# Side-chain substitutions in a minibinder against a Bacillaceae transposase

The target is a transposase from Bacillaceae, possibly just one domain of it.

Target sequence: MPYHKNKMAAFEAAQNGMRKVTDVYVNLQAMKHDPEFGREVKRFWEEINEAYQQVENADEVASEHQREQLSEFRETLKQYVSELNEYNDLR

Starting binder: DRRAVQLLRYLVRAVRRLREAPPGSAAARFAQREIQASIRLLARRIDPDVFKRLVREALPSREDEDDVMREFEREAERARERDR

Modelled complex:
Amino acid sequence: MPYHKNKMAAFEAAQNGMRKVTDVYVNLQAMKHDPEFGREVKRFWEEINEAYQQVENADEVASEHQREQLSEFRETLKQYVSELNEYNDLR
Amino acid sequence: DRRAVQLLRYLVRAVRRLREAPPGSAAARFAQREIQASIRLLARRIDPDVFKRLVREALPSREDEDDVMREFEREAERARERDR
Repeated sequence: MPYHKNKMAAFEAAQNGMRKVTDVYVNLQAMKHDPEFGREVKRFWEEINEAYQQVENADEVASEHQREQLSEFRETLKQYVSELNEYNDLR
Repeated sequence: DRRAVQLLRYLVRAVRRLREAPPGSAAARFAQREIQASIRLLARRIDPDVFKRLVREALPSREDEDDVMREFEREAERARERDR
């Protein structure tokens, strides 16, 4: 039971992290002309980093099925990083 | 509230993307996440009765309508408790 519950808890944490990142992503789409846009872009970066960490933690204990889902989370985070480069003034 | 209007439009488009995506595809799963995020954000901004009326008018499928409403009500309750 503890082993099984640890796998579920780690995977749930990764799901929660992805949920938070996606919330910020969607919010950014609705606020492109908002004066707080830059602050929300910074939040997007912070949530991406946290989600990557949570995915890494879950991957350490994941089942084969969970690993497929975690791989998809990584692909989504990669897409968000690409979006971040368009928002962020790297200059 | 301009933000709520834009979030609602985004929600409707995400539902359409889900319907158009190949079943079981990554695009379908991403659209589902976009839908859920839109609902969470809207639940913090608008009244459940207003949202119910708007969703009923905007979404083409009763199945989608029922799922969206169930999630909205859950998220609206969480937002009310957070504001305490």

All structures and binding changes below are computed predictions, not measurements.

## E34H

Binder E34, in helix 2, only grazes target T22, Y25 and V26. The model says E34H strengthens the interface, making this mutant the current lead. The histidine packs against T22, Y25 and Y80 and hydrogen bonds to Y80. A ring probably suits these tyrosines better than a carboxylate does.

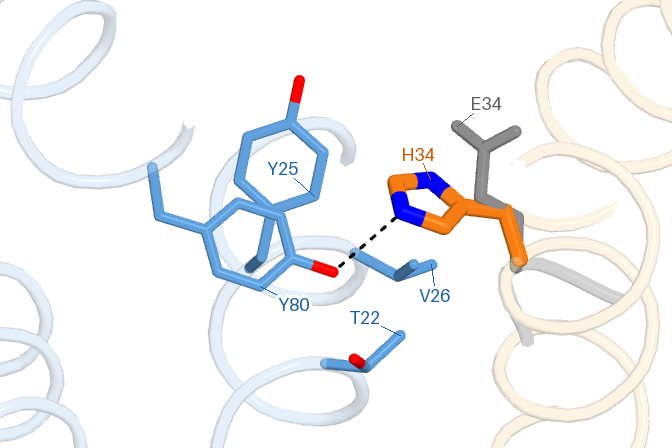
E34H near target T22, Y25, V26 and Y80, with the old side chain gray, the new one orange and target residues blue. These views use one predicted model apiece and draw its polar contacts as dashes; the text counts only contacts that most of the models share.

## Q6G, F30L and S61H

Binder Q6, in helix 1, rests on target A30, and F30, in helix 2, lies against target T76, Q79 and Y80. Binder S61 is in a loop with no lasting target contact. Relative to the current lead, the trio raises predicted affinity, so all three carry forward.

G6 and L30 only brush their old partners, and H61 stays clear of the target. Binder R33 also loses a hydrogen bond to target T76, and binder H34 stops packing on T22 and Y25. These thinner contacts don't explain the gain.

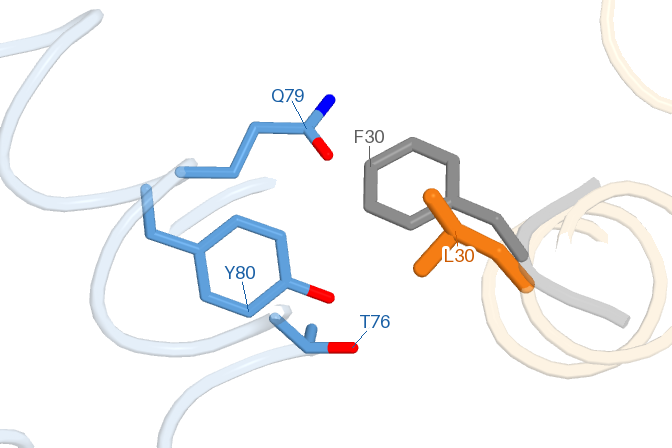
F30L beside target T76, Q79 and Y80.

## R29W, A37N and R40D

In binder helix 2, R29 forms a salt bridge with target E72, and A37 sits against target T22, D23 and V26. Binder R40 pairs with target D23 while leaning on the like-charged R19. Honestly, this mutant looks like a big step backward in the prediction, and the lead stands.

The model cannot place it reliably. Removing both bridging arginines and putting an acid near D23 could be costly, as could crowding position 37.

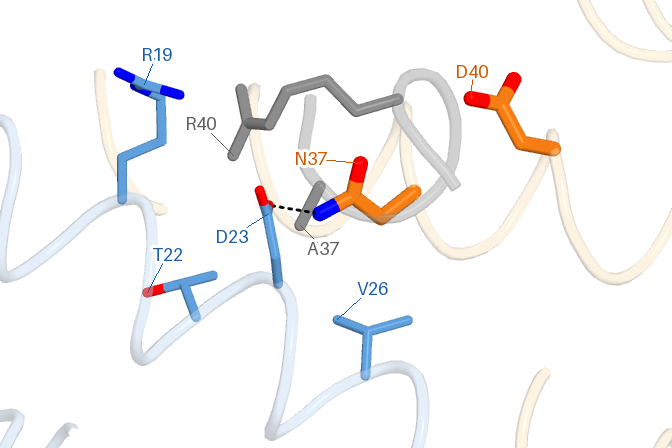
A37N and R40D with target R19, T22, D23 and V26.

## A26I, A37H and S38K

Also in helix 2, binder A26 grazes target E72, A37 nestles against target T22, D23 and V26, and S38 skims V26. As far as predicted binding goes, this set is severely detrimental and is dropped. No dependable complex emerges. All three side chains grow, so crowding is plausible, though the culprit is unclear.

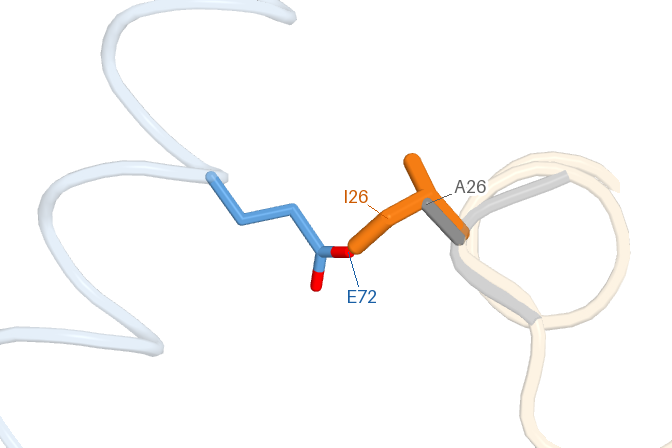
A26I near target E72, with the mutant overlaid on the lead's pose.

## A37Y

Here binder A37, whose methyl meets target T22, D23 and V26, changes alone. The model says A37Y greatly weakens the interface, so alanine stays. Again there is no trustworthy binding geometry. The helices probably approach too closely here to fit a tyrosine ring.

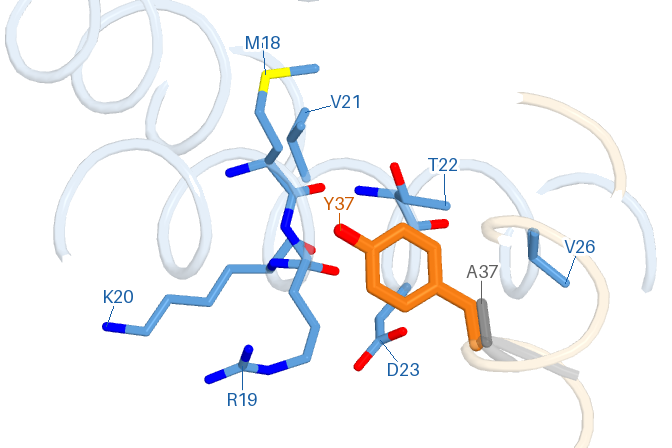
A37Y overlaid on the lead's pose, with target M18 through D23 and V26.

## L41H

Binder L41, in helix 2, packs against target V26 and N27. L41H keeps predicted affinity about level with the current lead and is not adopted. Histidine retains those partners, packs on target D23 and hydrogen bonds to its backbone. That bond may just offset the cost of partly burying a more polar side chain.

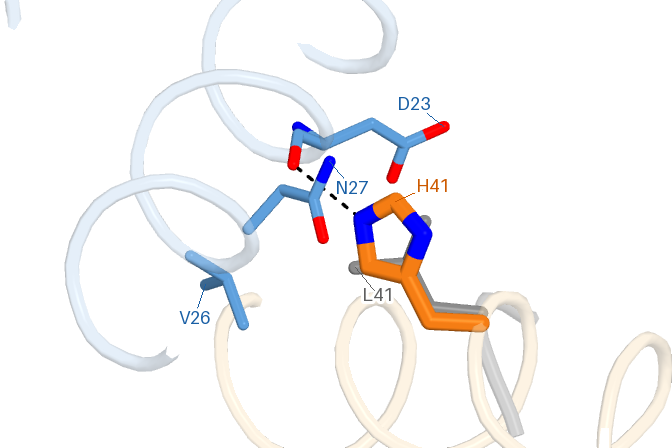
L41H beside target D23, V26 and N27.

## Y10H, R29H and L30V

Binder Y10, in helix 1, lies on target V26 and Q29. Binder R29 bridges to target E72, and L30 brushes target T76, Q79 and Y80. This mutant looks like a major setback in the model and goes no further.

H10 keeps the same partners, V30 only grazes T76, and binder H34 regains target Y25. H29 packs on E72 and hydrogen bonds to it, but the salt bridge is gone. A mostly neutral histidine may be a poor stand-in for arginine, although the other substitutions could contribute.

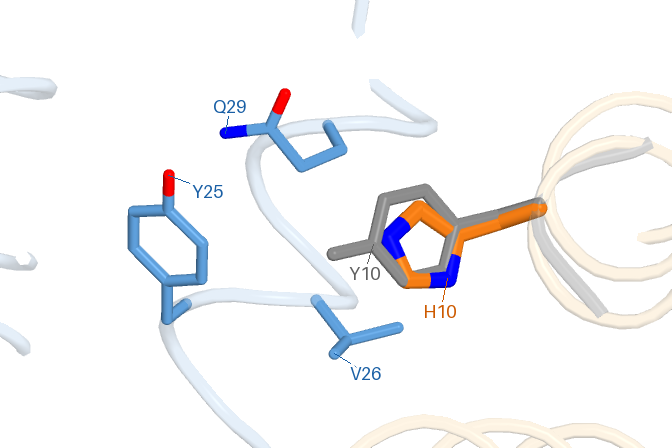
Y10H with target Y25, V26 and Q29.

## R29Y, L30Y and L41K

Binder R29 pairs with target E72, L30 lightly touches target T76, Q79 and Y80, and L41 rests on target V26 and N27. For predicted binding, the combination is very damaging, and the lead is unchanged.

Y30 packs on T76, Q79, Y80 and target E83, hydrogen bonding to the last, while K41 hydrogen bonds to N27 and the target D23 backbone. However, Y29 merely skims E72 and its neighbors. Binder R3 loses its hydrogen bond to N27, A37 comes off target T22, and binder H34 trades V26 for Y25. The new contacts apparently cannot make up for the lost salt bridge and shifted packing.

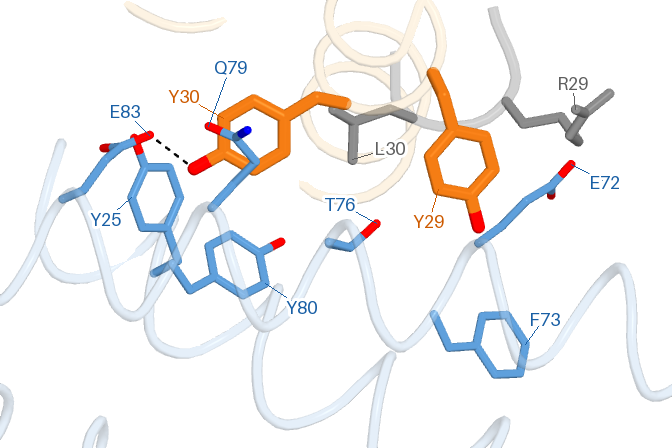
L30Y and R29Y among target Y25, E72, F73, T76, Q79, Y80 and E83.

## R33A, L41H and R74I

Binder R33, in helix 2, leans on target F73, and L41 on target V26 and N27. Binder R74, in helix 4, has no persistent target contact. The model says this set strengthens the interface, and it becomes the current lead.

A33 just grazes target T22, I74 stays off the target, and H41 again bonds to the target D23 backbone. Binder H34 recovers its packing on Y25, while A37 loses D23. Since L41H alone was neutral, the gain presumably needs at least one of the other substitutions.

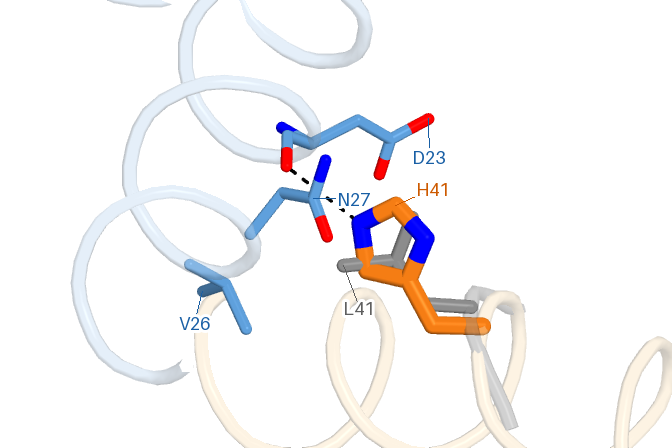
L41H with target D23, V26 and N27.

## R40F

Binder R40 forms a salt bridge with target D23 and lies against target R19. Against the current lead, R40F sharply lowers predicted affinity and is discarded. Phenylalanine packs on D23 but cannot pair with its charge, and binder H41 slips off target V26. The salt bridge seems to be worth more than any relief from repulsion by R19.

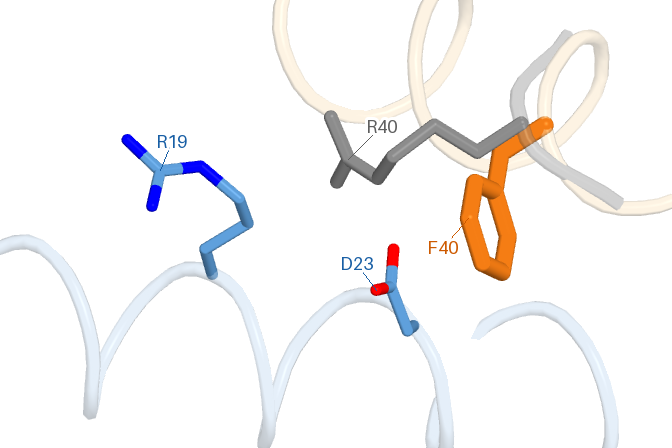
R40F near target R19 and D23.

## R2V

Binder R2, at the start of helix 1, makes only glancing contact with target H33. Honestly, R2V looks like a wash in the prediction, so arginine remains. Valine makes no sustained contact, suggesting that this edge position contributes little.

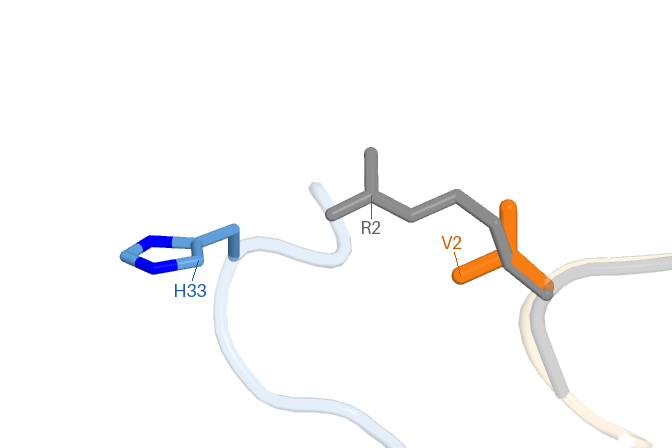
R2V near target H33.

## H34E

Binder H34 now packs on target Y25 and V26 and hydrogen bonds to target Y80. As far as modelled binding goes, restoring glutamate is strongly detrimental, so histidine stays.

Glutamate keeps V26 and the Y80 bond but loses Y25, while binder A37 regains target D23. The hydrogen bond alone therefore seems insufficient. As with the first mutant, a largely neutral ring appears to fit better than a partly buried charge.

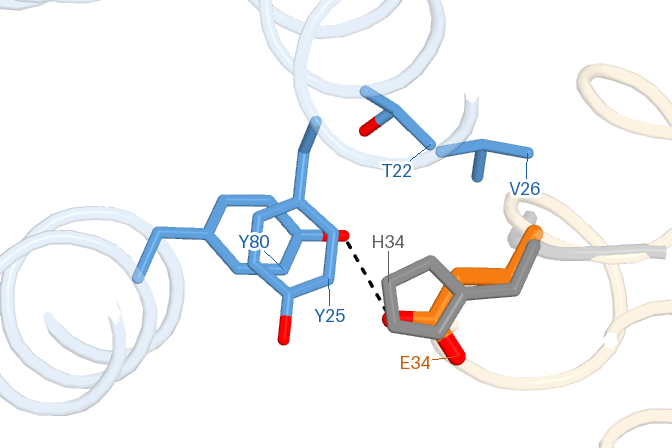
H34E with target T22, Y25, V26 and Y80.

## L7G, A26L and A37G

Binder L7, in helix 1, covers target A30. Binder A26 now packs on target E72, and A37 on target T22 and V26. The model says this trio badly weakens the interface, and it is set aside.

Its placement on the target is uncertain. The glycines remove nonpolar packing and may loosen their helices, while leucine could crowd E72. These effects can't be separated.

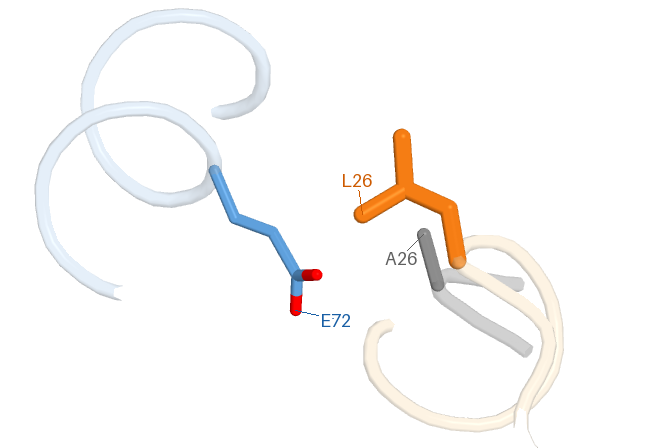
A26L near target E72, with the mutant superposed on the lead's pose.

## Y10S, R29H and A37M

Binder Y10 covers target V26 and Q29, R29 pairs with target E72, and A37 tucks against target T22 and V26. Predicted affinity falls far below that of the current lead, which stays. The model finds no convincing arrangement. Lost aromatic packing, a lost charge and extra bulk at position 37 could each contribute.

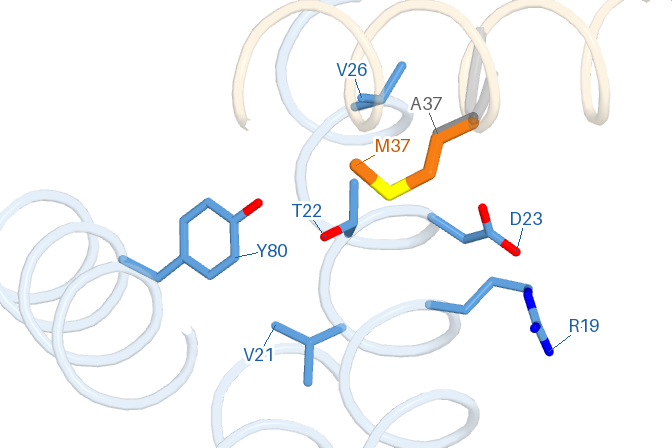
A37M superposed on the lead's pose, with target R19, V21, T22, D23, V26 and Y80.

## R40Y

Binder R40, which bridges to target D23 beside target R19, becomes tyrosine. This mutant looks like a large step backward computationally and is not kept. Tyrosine hardly reaches D23, and binder H41 again loses target V26. Both aromatic replacements fare poorly, which points to a need for arginine's charge and reach.

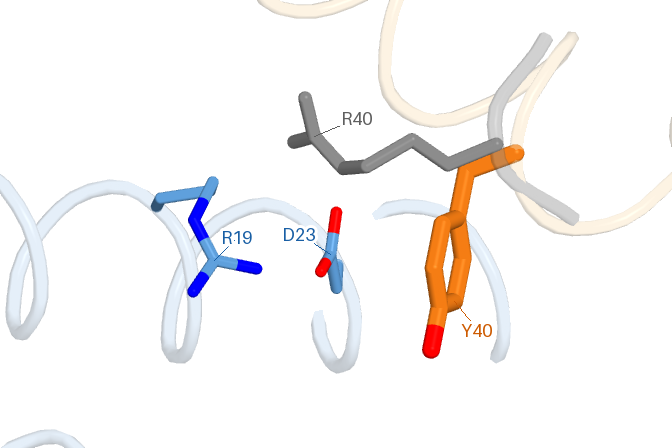
R40Y near target R19 and D23.

## S38Q

Binder S38 only skims target V26. For predicted binding, S38Q is highly detrimental, so serine stays. Glutamine does pack on V26, but binder Y10 and H41 both lose that residue, and H41 also stops packing on target D23. The longer side chain probably wedges in and displaces more useful contacts.

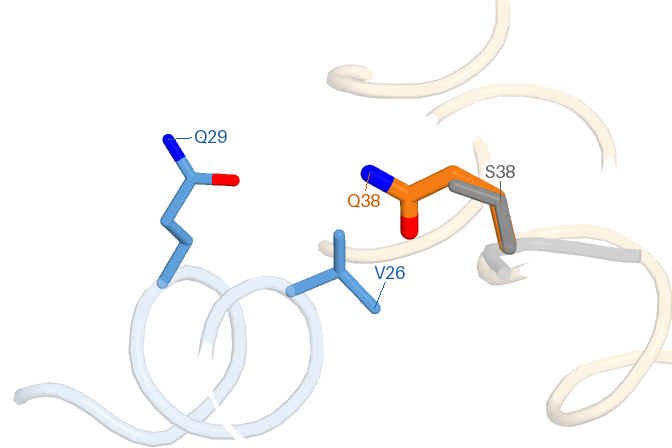
S38Q beside target V26 and Q29.

## The resulting design

The best design overall carries Q6G, F30L, R33A, E34H, L41H, S61H and R74I. It is predicted to bind far better than the starting binder, with a confidently modelled interface.

Final binder: DRRAVGLLRYLVRAVRRLREAPPGSAAARLAQAHIQASIRHLARRIDPDVFKRLVREALPHREDEDDVMREFEIEAERARERDR

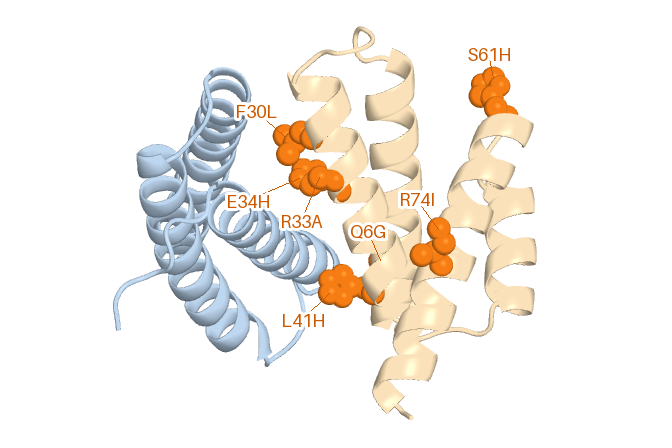
The final complex, with the target pale blue, the binder pale orange and side chains that differ from the start as orange spheres.

## What this target wants

The predictions favor close packing around target V26, supplied by binder Y10, H34, A37 and H41. Histidine beats glutamate at 34, facing target Y25 and Y80, while leucine and histidine perform similarly at 41. Binder 37 and 38 do best left as alanine and serine.

Around that patch, the predictions favor arginine at binder 40 for target D23 and, less certainly, at 29 for target E72. Binder R3 reaches target N27 and D34 but was never varied. L7 on target A30 and A26 on E72 complete the interface, though neither was changed alone.

The modelled results argue against bulk at binder 37 or 38, an acid at 34, and trading the bridging arginines for rings. Extra contacts are not expected to help when they displace existing ones.